Side-chain substitutions in a minibinder against enoyl-CoA hydratase

The starting design was a 64-residue minibinder with three helices, modelled against a bacterial enoyl-CoA hydratase. All structures here were computed, so every effect on binding is a prediction rather than a measurement.

Target sequence: MTAIADTPAETRYENLRIEHRGPISWIVLNRPDKANSLSNEMLDEFSAALAALATAGGPIIGIRGAGKGFSAGYDIGQVGKVVAEPDPVADRERLARNVNRFLAIWDHPKPVIAAVHGYCIAGATQMCVFTDVTLVARNAKIGEPAIPLGGGYIAPLWAPLVGPKRAKELAFVPGNSIDGTTAVEWGWANHAVAEEDLIAETEALAARMARTPSDILRIKKLSINKTMEAMGVRTAAQGGAEMDALLHLSPSVAEVRKFVADVGLKAAIAAYREPVALPDHAVAEQL

Starting binder: GKKWDDYPDSSDDGDDYAWLAALGEDITDEDVDVFMDDDNLEDEENQKILAKINQAFLDAMPFM

A model of the two together, with the target as the first chain:
């Protein structure tokens, strides 16, 4: 008798579930009523679960979301402070802690697979760029928030995965997104499958990977990652915290906030979906 | 490549607004449903919910 849920570590966590399925141990993001938003409490549990799974569970780690999607990004209500006295050093340190939490995926001794369905937005995409393998549902939505926020680059590994032109276009358009099929075409993900097949296809891949002994998997992952680090990937990821902290102080962020205050969030979202007007003809310089 | 008129429609509004649930512990799924619904916006209770969501966003804005 194998009662997966009777004694496993998932009873220790409020914001995630651990499920063992032969060669794969799943970390299931489990705040579906909050769109699996990445709260400090969930990220602390996630770090603890990763550490525990280094010496327990199957040879492959999976990450997925419970409910309708993978994750809608950071739980920004927890970072809300009165804006009157910003502290950019404290902000940079907070952002750097999140980068280091995701680097724990990159540094993990086991292969880590993300299985992405539904929505994967903002900070959630930052988590997934650190996984070793990513499978997506064909209809998944992967992208940026609808309001042009002062962040989103704390782990800028999009560019190494998809190239700088695709990364820039995604980042430059408010609310821009790609589907799972495009994510594979771009190199953000390995495979796109029907949503109903996603878990089974991920488990099937993990079972094939587990034919390789765990110590060999560890060294193969380390070797590939050392090549990427020689190209500057770790330094770039860590530098994202500084760029986000700088951007949070931009006067343009204050203007976006004022616009939202003036028209309301719903109207602001609608406005940012509309392109800036194109006149019928170009206007020559020296008007 | 995709043409402009082939660009995916954002008709799946639930995915577009999922992040609103992350604005605060007192933002419920029902509150997000009110936000997504274009009907009954003049209702006073719905306006209080929209104002709550709007203020939660403004409070978090500098740190997003």
């Amino acid at each position: 008798m194998t009662a997966i849920a009777d004694t496993p570590a998932e009873t220790r966590y409020e914001n995630l579930r651990i499920e063992h399925r032969g060669p794969i141990s799943w970390i299931v993001l489990n705040r579906p009523d909050k769109a699996n938003s990445l709260s400090n409490e969930m990220l602390d549990e996630f770090s603890a679960a990763l550490a525990a799974l280094a010496t327990a569970g199957g040879p492959i780690i999976g990450i997925r979301g419970a409910g309708k999607g993978f994750s809608a990004g950071y739980d920004i209500g927890q970072v809300g402070k009165v804006v009157a006295e910003p502290d950019p050093v404290a902000d940079r340190e907070r952002l750097a802690r999140n980068v280091n939490r995701f680097l724990a995926i990159w540094d993990h001794p086991k292969p880590v697979i993300a299985a992405v369905h539904g929505y994967c937005i903002a900070g959630a995409t930052q988590m997934c760029v650190f996984t070793d393998v990513t499978l997506v549902a064909r209809n998944a939505k992967i992208g940026e928030p609808a309001i042009p926020l002062g962040g989103g680059y704390i782990a800028p590994l999009w560019a190494p995965l998809v190239g700088p032109k695709r990364a820039k276009e995604l980042a430059f358009v408010p609310g821009n997104s790609i589907d799972g099929t495009t994510a594979v075409e771009w190199g953000w993900a390995n495979h796109a499958v029907a949503e109903e097949d996603l878990i089974a296809e991920t488990e099937a891949l993990a079972a094939r990977m587990a034919r390789t002994p765990s110590d060999i998997l560890r060294i193969k992952k380390l070797s590939i990652n050392k090549t990427m680090e020689a190209m500057g990937v770790r330094t770039a990821a860590q530098g994202g915290a500084e760029m986000d902290a700088l951007l949070h102080l931009s006067p343009s962020v204050a203007e976006v906030r004022k616009f939202v205050a003036d028209v309301g969030l719903k109207a602001a979202i609608a406005a940012y979906r509309e392109p800036v007007a194109l006149p019928d003809h170009a206007v020559a310089e020296q008007l | 490549g995709k043409k402009w008129d082939d660009y995916p429609d954002s008709s799946d509004d639930g995915d577009d607004y999922a992040w609103l649930a992350a604005l605060g512990e007192d933002i419920t799924d029902e509150d997000v449903d009110v936000f997504m619904d274009d009907d009954n916006l003049e209702d006073e209770e719905n306006q209080k919910i929209l104002a709550k969501i709007n203020q939660a966003f403004l409070d978090a804005m500098p740190f997003m």

The binder's first helix lay against target Lys34, Ile76 and Tyr119, with salt bridges to target Lys141 and Arg273. Its second helix met target Leu265 and Lys266, while its third helix and tail covered a largely hydrophobic surface including target Ile147, Leu149 and Val260. Each round modified the baseline, meaning the best design so far.

Round 1 combined the loop substitutions Asp38Ser and Pro62Lys, and the predicted effect was strongly negative. Binder Asp38 had formed a salt bridge with target Lys266, and binder Pro62 had grazed target Val83 and His248. The variant could not be placed reliably, and neither change could be blamed alone.

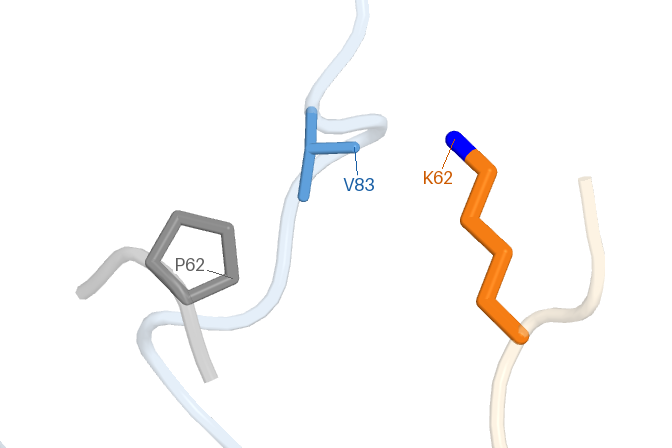
Pro62Lys overlaid on the earlier pose near target Val83, with the old side chain gray, the new one orange and the target's residues blue. Here and below, any dashes link polar atoms that lie close in one sampled model; some don't hold up in repeat predictions, and the text doesn't count them.

In round 2, Asp38Thr was predicted to be neutral and was not kept. Threonine rested against target Lys266 without pairing charges, which suggested that this salt bridge was dispensable.

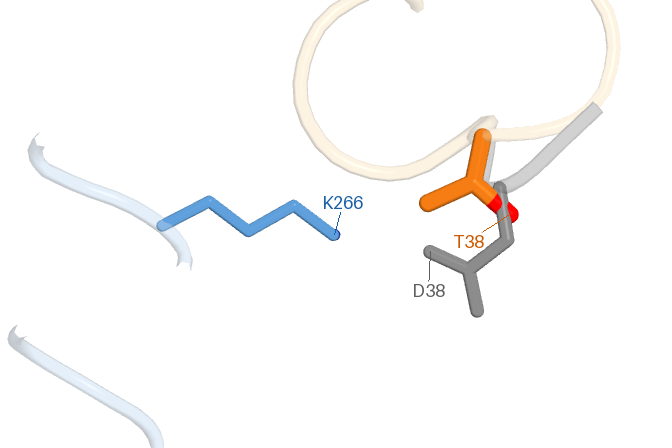
Asp38Thr beside target Lys266.

Round 3 made Met64Ile at the binder's C-terminus, with little expected change in affinity. Isoleucine preserved the hydrophobic contacts with target Ile76 and Leu149 and added a backbone hydrogen bond to target His248. The starting design remained the baseline.

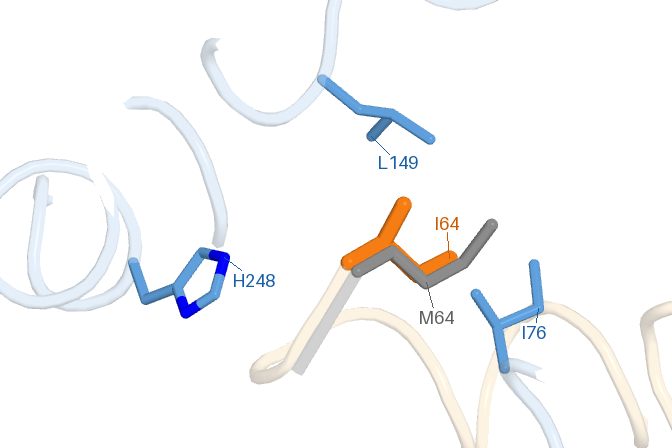
Met64Ile with target Ile76, Leu149 and His248.

Ala21Leu, in the first helix, was expected to enhance affinity in round 4 and was carried forward. Both residues leaned on target Lys34, but leucine probably covered more of the lysine's hydrocarbon stem. Even a charged residue can offer a nonpolar surface.

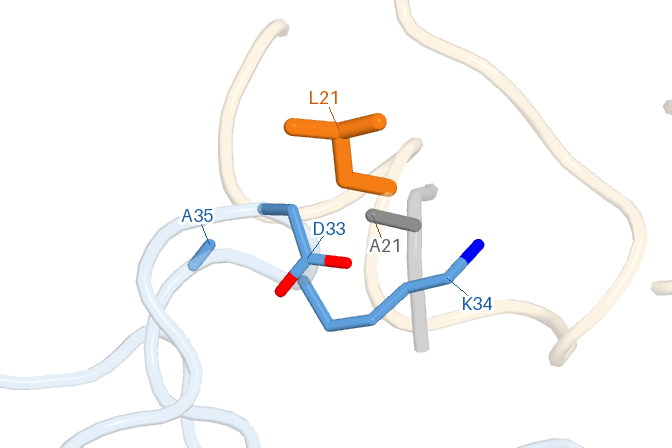
Ala21Leu with target Asp33, Lys34 and Ala35.

Round 5 introduced Asp9Ala in the N-terminal loop, which was predicted to be beneficial and joined the baseline. Aspartate had lacked a stable partner, whereas alanine nestled against target Lys68, Gly118 and Tyr119. Binder Trp4 also gained contacts with target Ala35, Lys68 and Tyr119. Removing a charge that is costly to bury may have let the loop settle.

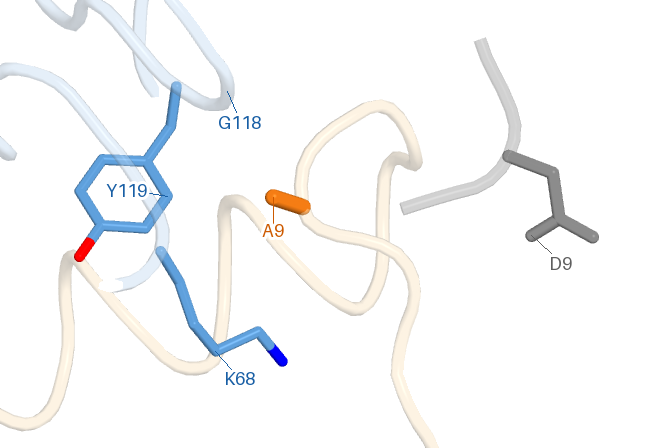
Asp9Ala near target Lys68, Gly118 and Tyr119, with the old binder overlaid on the new pose.

In round 6, Gly24Glu, just after the first helix, was expected to hurt and was dropped. Glutamate kept the backbone hydrogen bond to target Lys34 and added a salt bridge to target Lys81, but the binder shifted and its Trp4 left target Ala35 and Lys68. Glycine's backbone freedom may have mattered more than the new charge pair.

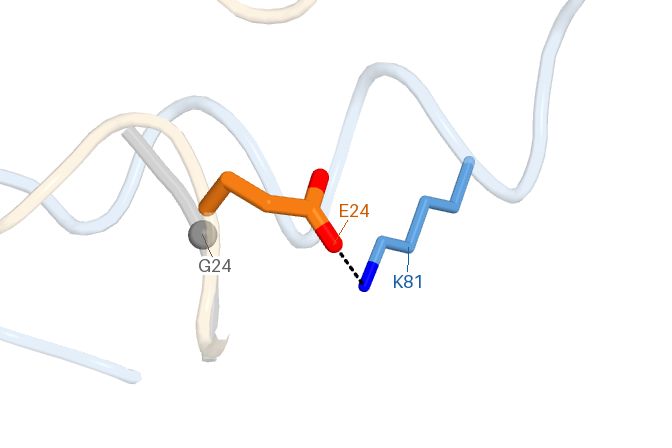
Gly24Glu beside target Lys81.

Round 7 paired Phe57Pro in the third helix with Phe63Tyr in the tail, a combination predicted to be highly deleterious. Binder Phe57 had covered target Ile147, Leu149, Val260 and Leu265, while binder Phe63 lay against target Val79 through Lys81. No dependable binding mode emerged. Proline plausibly disrupted both the helix and its hydrophobic packing, though its effect was not isolated.

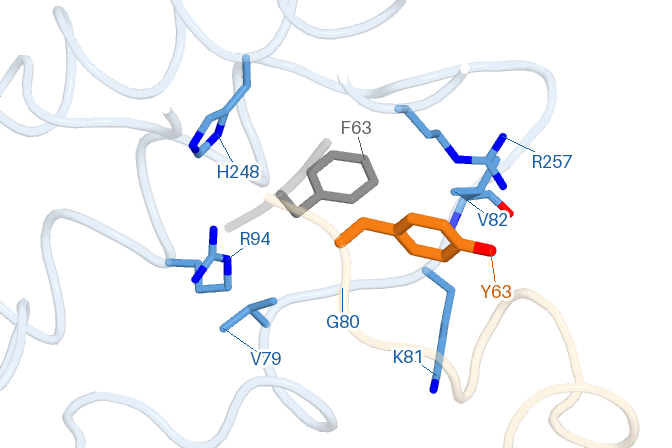
Phe63Tyr overlaid on the earlier pose near target Val79, Gly80, Lys81 and Arg94.

The loop substitution Leu41Asp had a negative predicted effect in round 8. Leucine had only brushed target Lys266, and aspartate found no lasting partner. Binder Trp4 again lost contacts, but the local interactions did not explain the result.

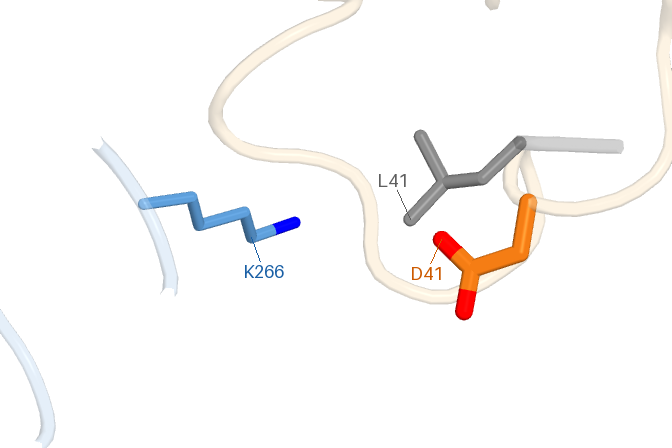
Leu41Asp near target Lys266.

Round 9 tried Trp4Tyr with Ala22Tyr, which was expected to reduce affinity sharply. Binder Trp4 had touched target Pro32, Ala35, Lys68 and Tyr119, and its replacement held none of them. In the first helix, binder Tyr22 made new hydrogen bonds to the target backbone around Ala35 and Ala72, yet the pose moved and binder Ala9 lost packing. The local gains apparently could not offset a loosened N-terminal loop.

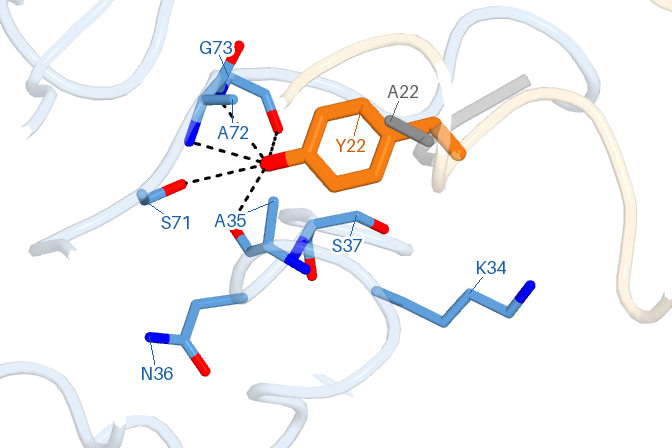
Ala22Tyr among target Lys34, Ala35, Ser37, Ala72 and Gly73.

Ala18Trp and Leu58Trp, in the first and third helices, were together predicted to be deleterious in round 10. Binder Trp18 reached target Lys68 as well as Tyr119, while binder Trp58 kept target Arg257 and Ala261 but lost Val260. The binder moved and its Trp4 lost contacts, perhaps because one or both new rings were too bulky.

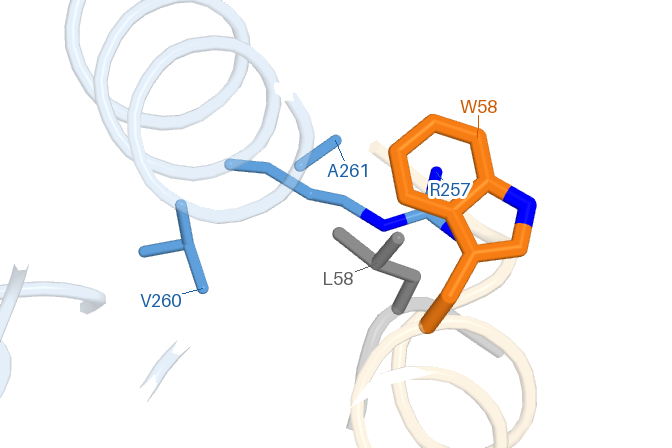
Leu58Trp with target Arg257, Val260 and Ala261.

For round 11, Asp5Trp in the N-terminal loop came with Leu23Ser in the first helix, and the pair was expected to hurt badly. Serine retained the backbone hydrogen bond with target Gly77 but gave up leucine's packing against target Ile76. Tryptophan exchanged a faint contact with target Lys68 for faint ones elsewhere, and binder Trp4 and Ala9 lost packing. Either substitution could have been responsible.

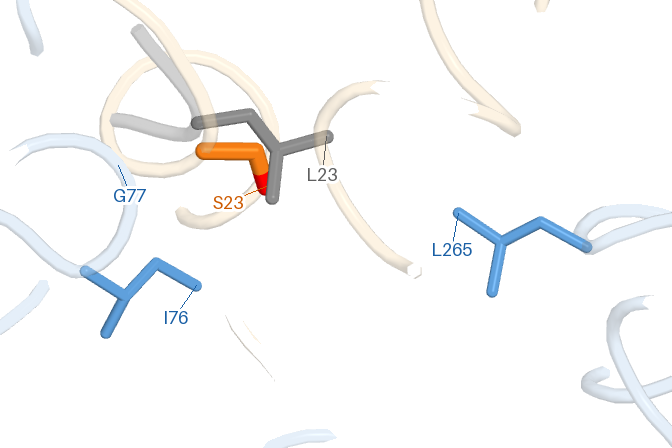
Leu23Ser with target Ile76, Gly77 and Leu265.

Round 12 tested Asp5Asn alone, and the predicted effect was negative. The glancing contact with target Lys68 disappeared, as did binder Trp4's hold on target Ala35 and Lys68. Since asparagine resembles aspartate in size, the missing charge was a likely cause.

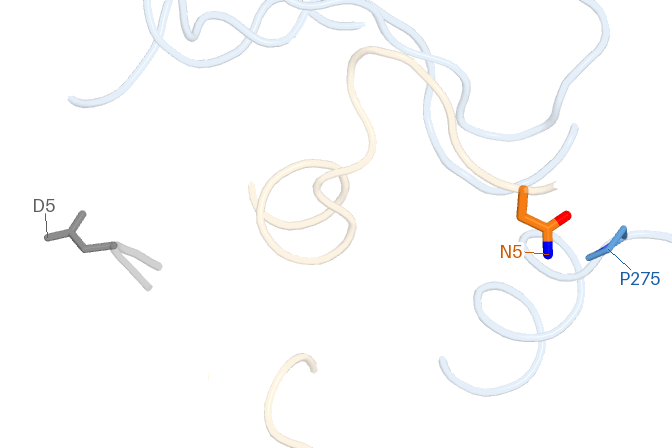
Asp5Asn with target Pro275, the old binder overlaid on the new pose.

Asp5Glu, in round 13, was predicted to be neutral. Glutamate skimmed target Lys68 as aspartate had, consistent with a negative charge helping to position the loop. The baseline still carried only Ala21Leu and Asp9Ala.

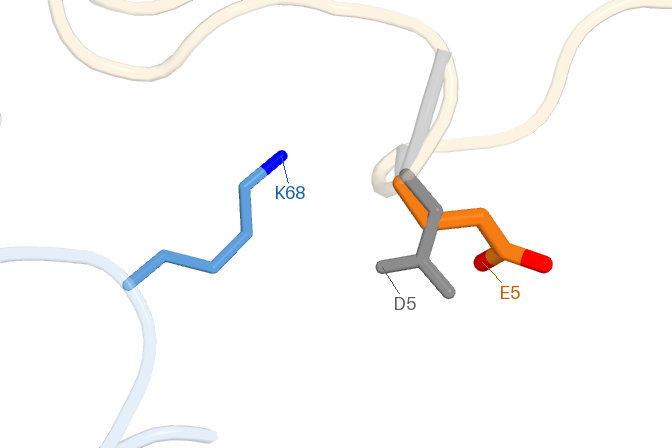
Asp5Glu near target Lys68.

Round 14 combined Asp12Gln in the first helix with Asp29Gln in the second. The predicted effect was strongly positive, and both entered the baseline. Binder Gln12 gave up salt bridges to target Lys141 and Arg273 while still resting against the arginine. Binder Gln29 hydrogen-bonded to the backbone of target Asp33, where the shorter aspartate had made no stable contact, and binder Trp19 gained packing against target Ile121. Longer reach and less repulsion near target Asp33 may have contributed, but neither substitution was tested alone.

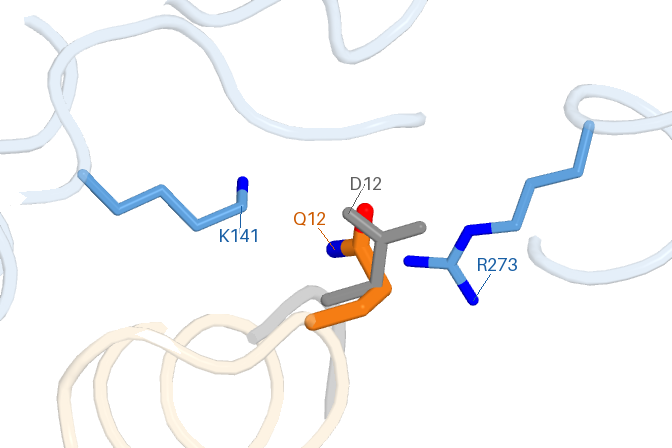
Asp12Gln with target Lys141 and Arg273.

In round 15, Phe63Thr was expected to leave affinity about the same and was not adopted. The ring had by then lain against target Ile76, Val79 and Pro145, whereas threonine only grazed target His248. Binder Trp19 gained contact with target Leu265. Either that compensated, or the ring contributed less than its contacts implied.

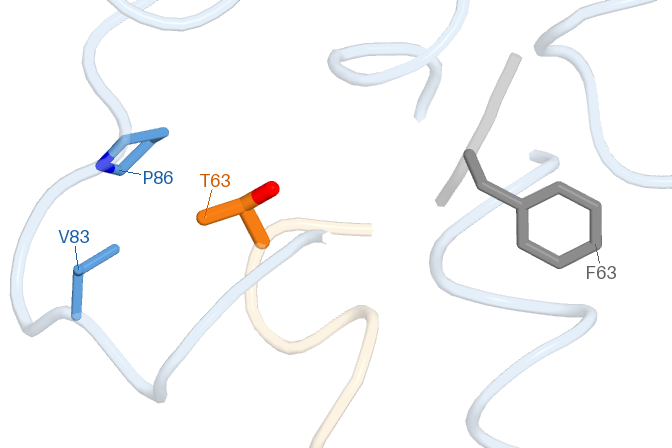
Phe63Thr near target Val83 and Pro86, with the old binder overlaid on the new pose.

Ser11Asp, just before the first helix, and Met64Phe were together expected to reduce affinity in round 16. Binder position 11 stayed peripheral. Methionine had contacted target Tyr74, Leu95 and Asn98, while phenylalanine instead met target Ile76, Pro145 and Ile147. The pose changed and binder Trp4 left target Lys68 and Tyr119, which may have outweighed the new packing.

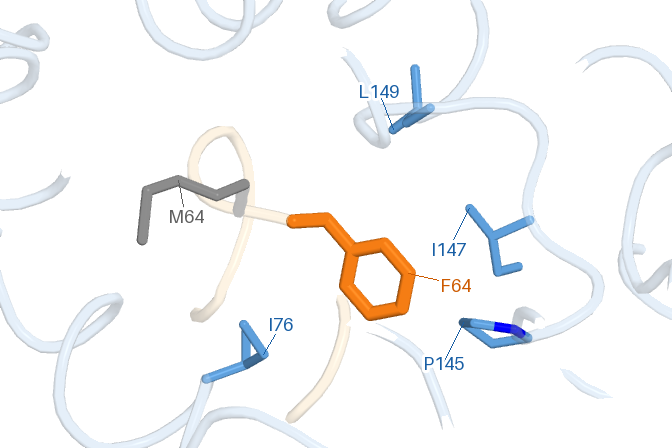
Met64Phe near target Ile76, Pro145, Ile147 and Leu149, with the old binder overlaid on the new pose.

Round 17 joined Leu23Asn with the loop substitution Ile27Asp and was predicted to be severely deleterious. Binder Leu23 had engaged target Ile76 and Gly77, and the backbone of binder Ile27 had hydrogen-bonded to target Lys34. The variant had no trustworthy placement. Making both side chains polar may have weakened the interface or the binder's own fold.

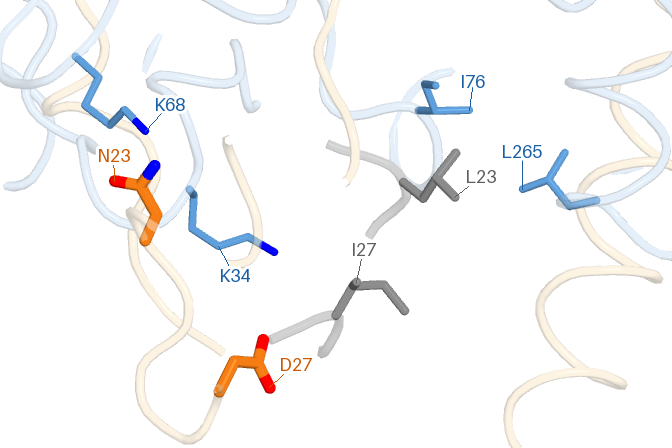
Leu23Asn and Ile27Asp overlaid on the earlier pose with target Lys34, Lys68, Ile76 and Leu265.

The best design was the round 14 baseline, carrying Asp9Ala, Ala21Leu, Asp12Gln and Asp29Gln. It was predicted to be far better than the start, with a confidently modelled interface.

Final binder: GKKWDDYPASSQDGDDYAWLLALGEDITQEDVDVFMDDDNLEDEENQKILAKINQAFLDAMPFM

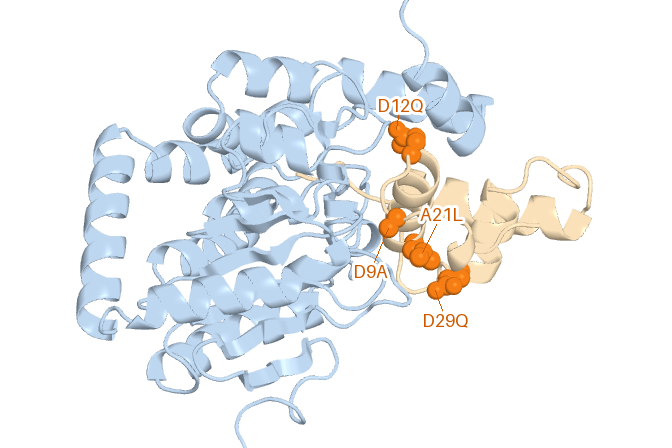
The final complex, with the target pale blue, the binder pale orange and side chains that differ from the start as orange spheres.

Overall, the predictions favored an N-terminal loop seated against target Lys68 and Tyr119, with tryptophan at binder position 4, an acidic residue at 5 and a small nonpolar one at 9. They also favored leucine at binder position 21 against target Lys34, glycine at binder position 24, and glutamines at 12 and 29 as a pair. Hydrophobic binder residues carried much of the remaining interface: Trp19 and Leu23 against target Ile76, and binder Phe57 and Leu58 around target Val260, although their individual contributions were not isolated. Binder positions 38, 63 and 64 each tolerated a replacement.

The predictions argued against aspartate at binder position 41 and, on the evidence of paired substitutions only, against proline in the third helix, polar residues at 23 and 27, and large rings at 18, 22, 58 and 64. Against this target, new contacts were not expected to help when they came at the expense of the N-terminal loop's hold.